# Mutating a minibinder against an archaeal GINS subunit domain-containing protein

The binder covered a mixed surface on its target, a GINS subunit domain-containing protein from Archaea: exposed strand edges, a loop near the N-terminus, and helical faces rich in aromatic side chains. The last strand of the 76-residue minibinder paired with the target's strands, while its first strand and its helix lay against the aromatic patch.

Target sequence: MGDRVLGPYRQGQEVELPFWITAHLVGMGYAKFKDEDQLTTKSLSTTHYKESLPGSRDLPKLPKSFYFQLRRLLKDLKSQEAKDRAMGRELDKALGLARDIVGIRIRKIANLAASGEHPAELTSNLTAEEVALFEKVRKQVDSWRKEILGRDSDR

Starting binder sequence: SIKEEVDLPDTQGKILYSVDMVIDEEDSLLGNHSATILDEDGEEVDEEEAEKVKEVLRFYVLSLKYGDVKGYIIVN

Here is the predicted structure of the unmutated complex.
């Protein structure tokens, strides 16, 4: 849509915009996400801990920008390692945390999508990417149930 | 399918990319869509630049399907 009235904005100005526009501006280097939403290797450790609690089925709330920033963090660390091998340990740590977090979240989302419980508060704790995954799994599970049990299961 | 036109600006309102896209309504996970991405001179961007823009377009597609969310940024 051509009628995007954006700015002009000044250096240091805090701006609220639709997420896809903010992702664009951050991706191009024109902006950064506010500090409370910044993703670092340290904040990954905190997220990993929350996701890894024994017996937990909870889906802790992630920032809406989480996966966007994760991809950028990993890309940046890979670039830094190419210039300085000492950065390899931080990259390895971030990769390990990322793999664990993604794997744990996938399992929790898939399990919840298959369970038939779809509370509204679940959506508020998921990123847009995760909502898309959840809905795709839910649709397949629901379709399978209907094929096996029939559309009118009250009989 | 849905046809959408999307302009991607800088922080001063200058249009950096003009995008024509076709969105496949049957598959929503991270954007089954095709896009023609033109730079400010009207020429198609290279593959590297196109991948950056496509990542953003995935979020645009998600916003159409699941609703807008707000982002909060500080301008550089």
């Amino acid at each position: 849509m051509g009628d995007r009235v954006l700015g002009p904005y000044r250096q240091g100005q805090e701006v609220e915009l639709p997420f896809w526009i903010t992702a664009h501006l951050v991706g191009m280097g024109y902006a950064k996400f506010k500090d409370e939403d910044q993703l670092t290797t340290k904040s990954l450790s905190t997220t990993h801990y929350k996701e890894s609690l024994p017996g937990s089925r909870d889906l802790p709330k992630l920032p809406k920008s989480f996966y966007f920033q994760l991809r950028r963090l990993l890309k940046d660390l890979k670039s830094q390692e190419a210039k300085d091998r000492a950065m390899g340990r931080e990259l390895d740590k971030a990769l390990g945390l990322a793999r664990d977090i993604v794997g744990i979240r996938i399992r929790k989302i898939a399990n919840l999508a298959a369970s038939g419980e779809h509370p509204a508060e679940l959506t508020s704790n998921l990123t847009a990417e995760e909502v898309a995954l959840f809905e795709k799994v839910r649709k397949q599970v629901d379709s399978w149930r209907k094929e096996i049990l029939g559309r009118d299961s009250d009989r | 399918s849905i046809k959408e036109e999307v302009d991607l600006p800088d922080t001063q309102g200058k249009i950096l990319y003009s995008v024509d896209m076709v969105i496949d309504e049957e598959d929503s996970l991270l954007g089954n869509h095709s896009a023609t991405i033109l730079d400010e001179d009207g020429e198609e961007v290279d593959e590297e630049e196109a991948e950056k823009v496509k990542e953003v377009l995935r979020f645009y597609v998600l916003s159409l399907k699941y609703g807008d969310v707000k982002g909060y940024i500080i301008v550089n």

All structures and outcomes were computed, so a prediction of the interface, not an experiment, decided each comparison. Each candidate carried one mutation in the current lead, the best binder up to that point.

## 1. Ile73Ala

With Ile73Ala, binding was predicted to be comparable to that of the starting design, which remained the current lead. In the binder's last strand, Ile73 had rested against target Val15, Thr22, Leu25, Ala31, Lys32 and Phe33. Alanine kept only the backbone hydrogen bond to Val15, a residue that binder Val75 now touched. Strand pairing may have mattered more here than side-chain bulk.

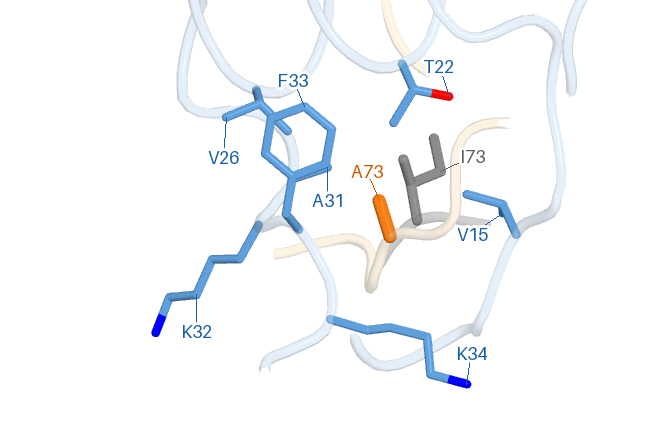
Ile73Ala near target Val15, Thr22 and Phe33, with the old side chain in gray, the new one in orange and target residues in blue. These views use one predicted model apiece and draw its polar contacts as dashes; the text goes by what most predictions agree on, which may be fewer bonds.

## 2. Thr11Ile

For the Thr11Ile candidate, predicted affinity stayed level, and the mutation was not kept. In the loop after the binder's first strand, isoleucine preserved the contacts with target Leu25 and Tyr30 but exchanged a backbone hydrogen bond to target Tyr9 for packing against it. Binder Gln12 also lost its bond to Tyr9. The added nonpolar contact may have offset these losses.

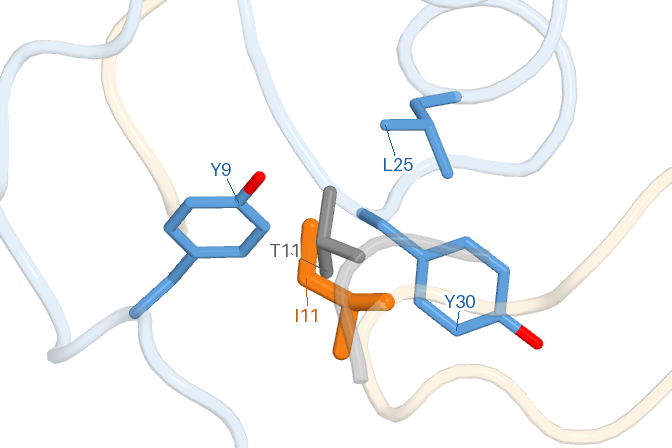
Thr11Ile with target Tyr9, Leu25 and Tyr30.

## 3. Tyr72Arg

As for Tyr72Arg, the binder ended up with better predicted binding, and this candidate became the current lead. Tyr72, in the last strand, had lain against target Glu16 and Lys34 and paired with the Lys34 backbone. Arginine retained these contacts, formed salt bridges with target Glu36 and Asp37, and gained a backbone hydrogen bond to Asp37. A few contacts shifted elsewhere, but the likeliest cause was a long, positive side chain reaching an acidic patch that tyrosine had left unused.

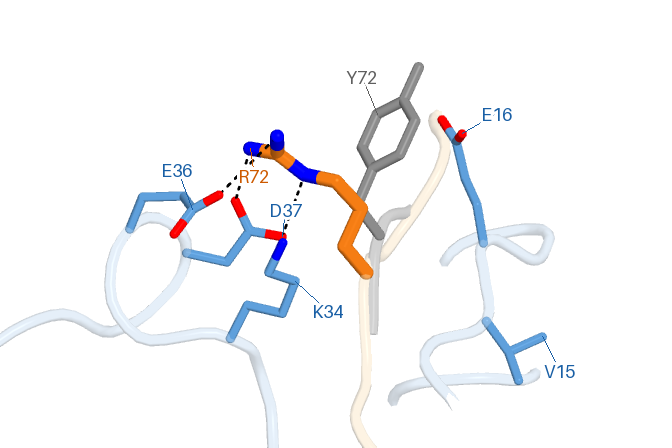
Tyr72Arg with target Glu16, Lys34, Glu36 and Asp37.

## 4. Val56Ile

The Val56Ile candidate was assessed next, and its computed binding was on par with that of the current lead. Val56, on the binder's helix, touched target Trp20 and His24, and isoleucine extended that reach to Ala23 and Phe68. The extra methyl group apparently fitted without adding much, and valine was retained.

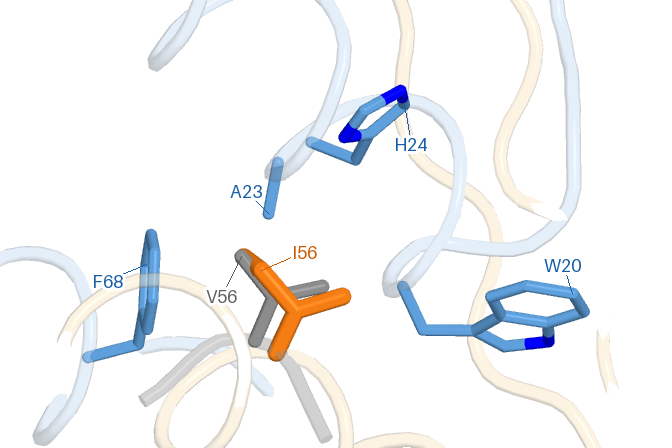
Val56Ile with target Trp20, Ala23, His24 and Phe68.

## 5. Gly71Ser

Gly71Ser left the predicted strength of the interaction undisturbed and was not adopted. Gly71, in the last strand, paired with the backbone of target Leu17. Serine kept that pairing, hydrogen-bonded to target Thr22 and touched Phe33, while binder Glu55 lost its salt bridge to target Arg71. There seemed to be room for a small side chain, though no net benefit.

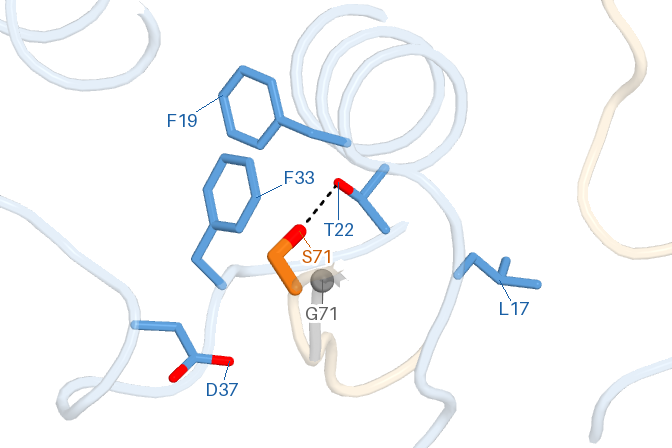
Gly71Ser with target Leu17, Thr22 and Phe33.

## 6. Gly71Lys

When Gly71Lys was made, binding was predicted to be poorer, so glycine stayed. Lysine maintained the bond to target Leu17 and pressed against Phe19, Thr22, Phe33, Asp37 and Ser65. Next door, binder Arg72 lost its packing and backbone hydrogen bond with target Asp37, although it gained a salt bridge to Glu14. A long, charged side chain probably crowded this partly nonpolar site.

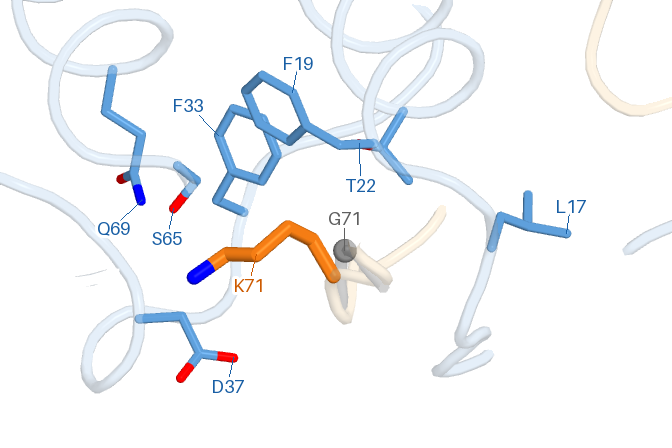
Gly71Lys with target Phe19, Thr22, Phe33, Asp37 and Ser65.

## 7. Leu8Ser

For Leu8Ser, predicted affinity fell steeply, and the candidate was dropped. Leu8, in the first strand, had sat against target Trp20 and His24, whereas serine found no lasting contact. The whole binder shifted: its Val6, Pro9 and Thr11 lost interactions with target Trp20, His24 and Tyr9, respectively, and its Leu29 and Leu30 met target Leu70, Leu74 and Leu95. This suggested that Leu8 was a hydrophobic anchor that helped set the binder's orientation.

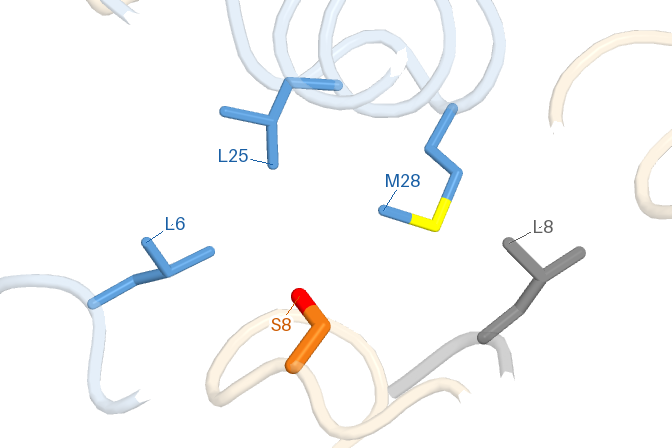
Leu8Ser, with the old binder laid onto the new pose, near target Leu6, Leu25 and Met28.

## 8. Asp27Gln

As for Asp27Gln, the binder was expected to bind about as well as before, and the current lead stood. Its loop residue Asp27 only grazed target Lys136, and glutamine had no consistent partner. The salt bridge seen here in the starting design had already faded, so removing the charge probably cost little.

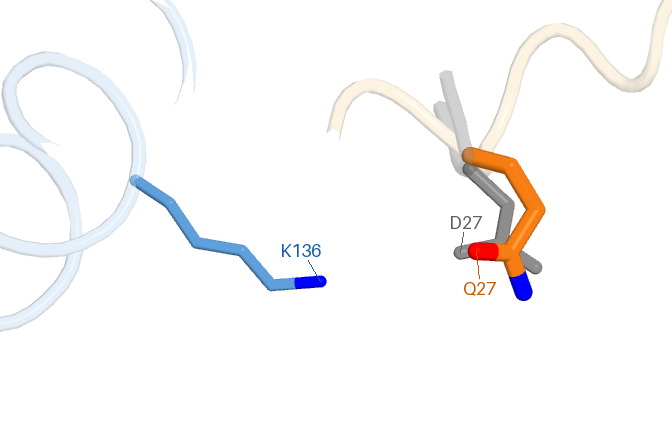
Asp27Gln with target Lys136.

## 9. Asn76Gly

Next came Asn76Gly, whose modelled binding matched that of the current lead. At the binder's C-terminus, glycine gave up asparagine's hydrogen bond to the target Gly29 backbone and its packing against Tyr30 and Ala31. Binder Thr11 also lost contact with target Tyr30. The terminal backbone bond to Tyr30 survived, suggesting that the side chain was dispensable. The mutation was not carried forward.

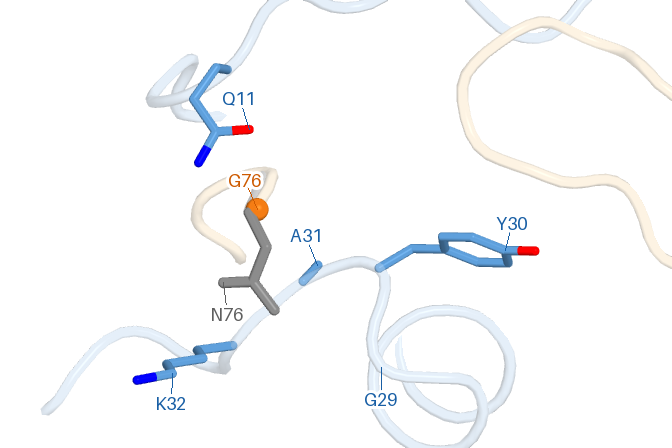
Asn76Gly with target Gly29, Tyr30 and Ala31.

## 10. Asn76Ile

Asn76Ile neither reinforced nor undermined the predicted interaction, and asparagine stayed. Isoleucine lost the hydrogen bond to target Gly29 but kept the backbone bond to Tyr30 and lay against Tyr30, Ala31 and Lys32. With polar, minimal and hydrophobic residues faring alike, this terminal position appeared permissive.

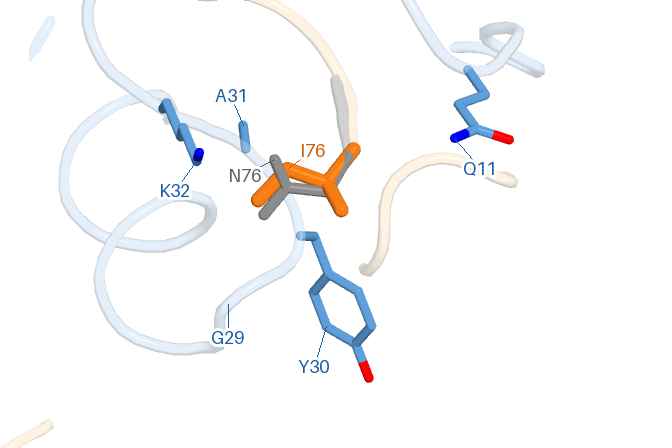
Asn76Ile with target Gly29, Tyr30, Ala31 and Lys32.

## 11. Thr11Ile

When Thr11Ile was made again, now alongside Arg72, predicted binding was comparable to that of the current lead, which was retained. Both side chains touched target Tyr9, Leu25 and Tyr30, but the mutation again removed the hydrogen bonds from binder positions 11 and 12 to the Tyr9 backbone. Those bonds seemed nonessential, at least while the packing held.

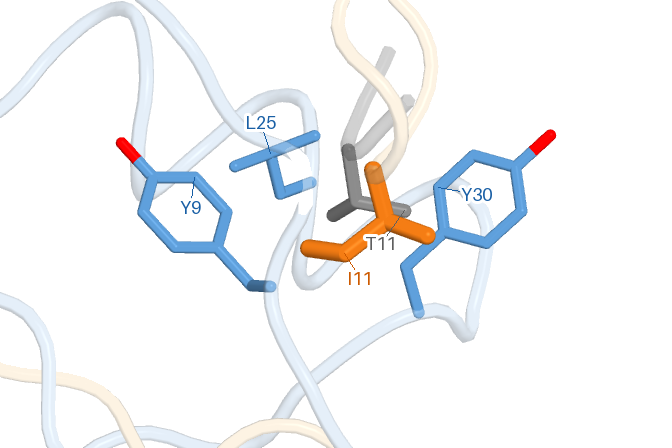
Thr11Ile beside target Tyr9, Leu25 and Tyr30.

## 12. Val75Asn

For Val75Asn, computed affinity held level, and the current lead was unchanged. Near the end of the last strand, asparagine preserved valine's packing against target Tyr9 and Arg10 and its pairing with Gly12 and Gln13, and added hydrogen bonds to the Tyr9 and Arg10 backbones. However, binder Gln12 lost its bond to target Tyr9, and binder Arg72 lost some contact with target Asp37. Gains and losses may have cancelled.

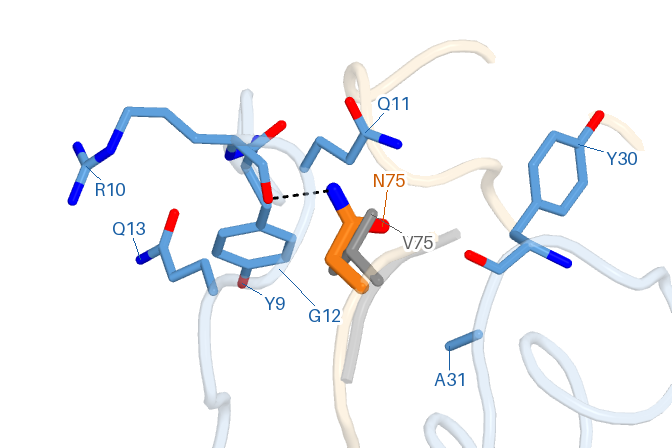
Val75Asn with target Tyr9, Arg10, Gly12 and Gln13.

## 13. Asp7Met

As for Asp7Met, the binder ended up binding better in the prediction, and this candidate, which also carried Arg72, became the current lead. Asp7, in the first strand, had only brushed target Trp20, while methionine settled against target Met1. Contacts changed farther away too: binder Phe59 gained target Ala23 and Arg71, and binder Glu55 traded its salt bridge with target Arg71 for contact with Lys75. Replacing a little-used charge with a flexible nonpolar group plausibly helped, though the direct contact could not be separated from these rearrangements.

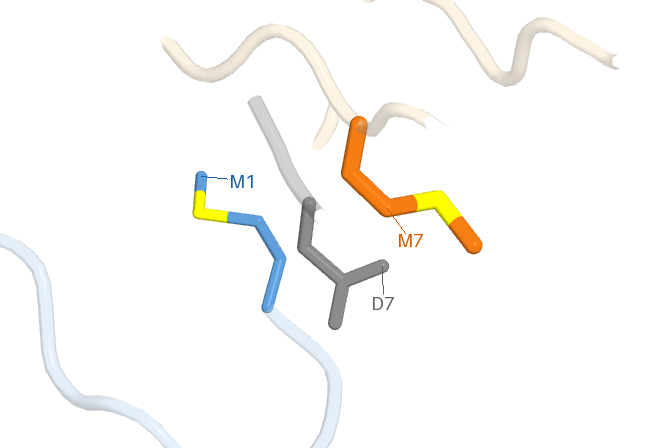
Asp7Met with target Met1.

## 14. Gln12Asn

The Gln12Asn candidate had predicted binding on par with that of the current lead and was set aside. In the loop after the first strand, Gln12 had rested on target Pro8 and hydrogen-bonded to the Tyr9 backbone. The shorter asparagine only skimmed target Leu6, Pro8 and Tyr9, again suggesting that this bond was expendable.

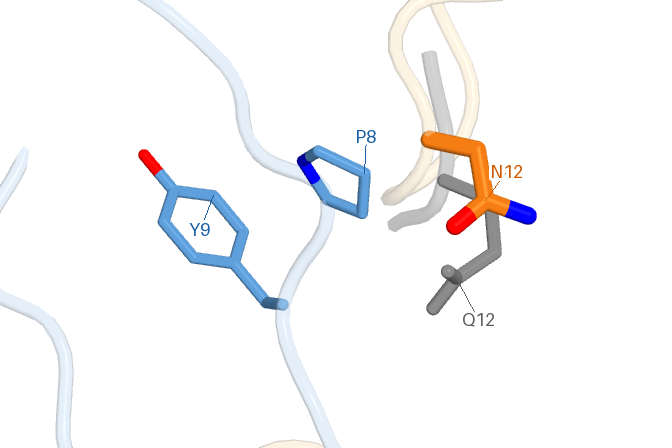
Gln12Asn with target Pro8 and Tyr9.

## 15. Gln12Val

Due to Gln12Val, the predicted interaction was severely undermined, and glutamine stayed. Valine lay against target Trp20, away from Pro8 and Tyr9. In this altered pose, binder Val6 and Leu8 lost target Trp20, binder Pro9 lost its bond to target His24, and binder Leu29 and Leu30 met the same target leucines as with Leu8Ser. Since asparagine had been tolerated, losing glutamine's contacts was an insufficient explanation. A hydrophobic, beta-branched residue may instead have disfavored the loop's shape.

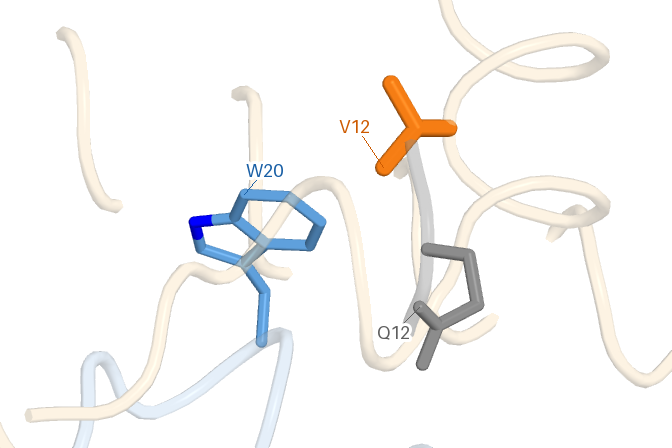
Gln12Val, with the old binder laid onto the new pose, near target Trp20.

## 16. Ser28Asp

With Ser28Asp, binding was expected to be comparable, and the mutation was not kept. Neither residue at this binder loop position made sustained contact with the target. A close approach between the positive charges of binder Lys65 and target Lys136 disappeared, with no evident benefit.

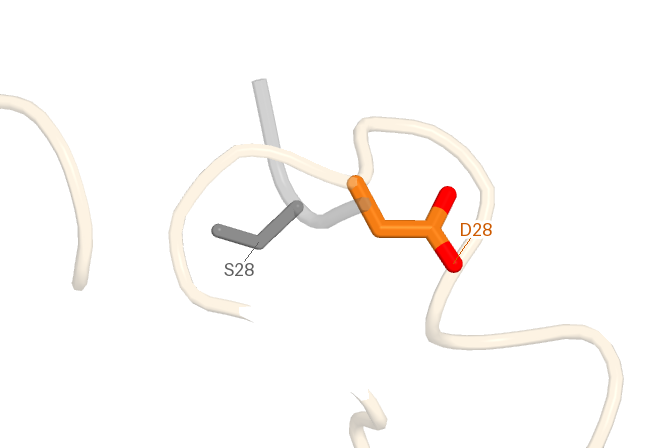
Ser28Asp, with no target residue close enough to be drawn.

## 17. Asp68Glu

For Asp68Glu, predicted affinity stayed level, so aspartate remained. In the loop before the last strand, Asp68 had scarcely reached target Pro18. The longer glutamate packed against it and formed a salt bridge with target Arg4. The contacts alone did not explain why this brought no gain.

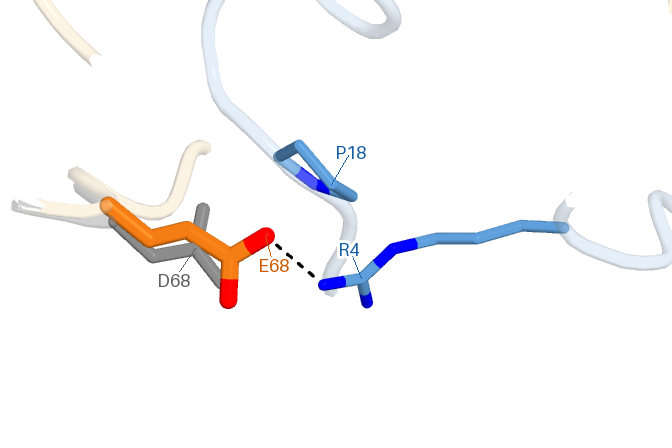
Asp68Glu with target Arg4 and Pro18.

## 18. Gly71Phe

As for Gly71Phe, the binder ended up with worse predicted binding, and the candidate was dropped. Phenylalanine kept the backbone bond to target Leu17 and added contacts with Phe19, Thr22, Phe33, Ser65 and Gln69. Meanwhile, binder Val69 lost its packing against target Phe19, as did binder Arg72 against target Asp37. With serine tolerated but lysine and phenylalanine both unfavorable, size was the likely limit here.

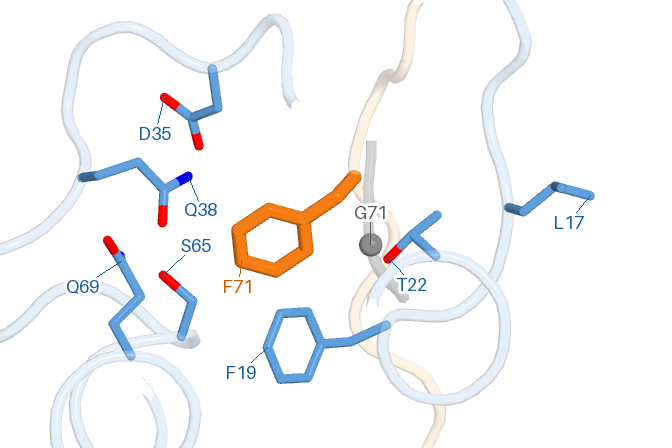
Gly71Phe with target Leu17, Phe19, Thr22, Ser65 and Gln69.

## The final design and what the predictions favored

The best design carried Tyr72Arg and Asp7Met and was predicted to bind better than the starting binder.

Final binder sequence: SIKEEVMLPDTQGKILYSVDMVIDEEDSLLGNHSATILDEDGEEVDEEEAEKVKEVLRFYVLSLKYGDVKGRIIVN

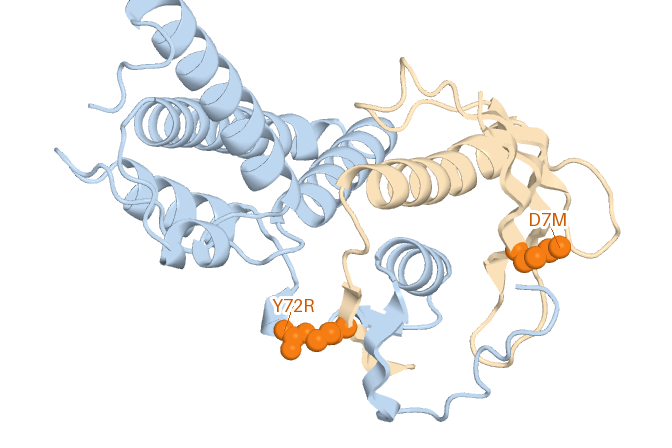
The whole final complex, with the target in pale blue, the binder in pale orange and the side chains changed by Asp7Met and Tyr72Arg as orange spheres.

Along the target's strands, the predictions favored a binder whose residues 69 to 76 paired backbone to backbone with the target. Within that stretch they preferred a long, positive side chain at 72, facing target Glu36 and Asp37, and a small residue, glycine or serine, at 71. Binder positions 73, 75 and 76 each tolerated the mutations tried, all of which preserved the pairing.

On the aromatic patch, the predictions favored a hydrophobic leucine at binder position 8 against target Trp20 and His24, with methionine preferred to aspartate at 7 and a polar amide, glutamine or asparagine, at 12. Binder Val6, Phe59 and Tyr60 also covered target Trp20, but were never mutated.

The changes to avoid were serine at 8 and valine at 12, which displaced the binder at a large predicted cost, and bulky residues at 71. Extra contacts from binder positions 56 and 68 left predicted binding level, so a new contact alone was no assurance of a better design.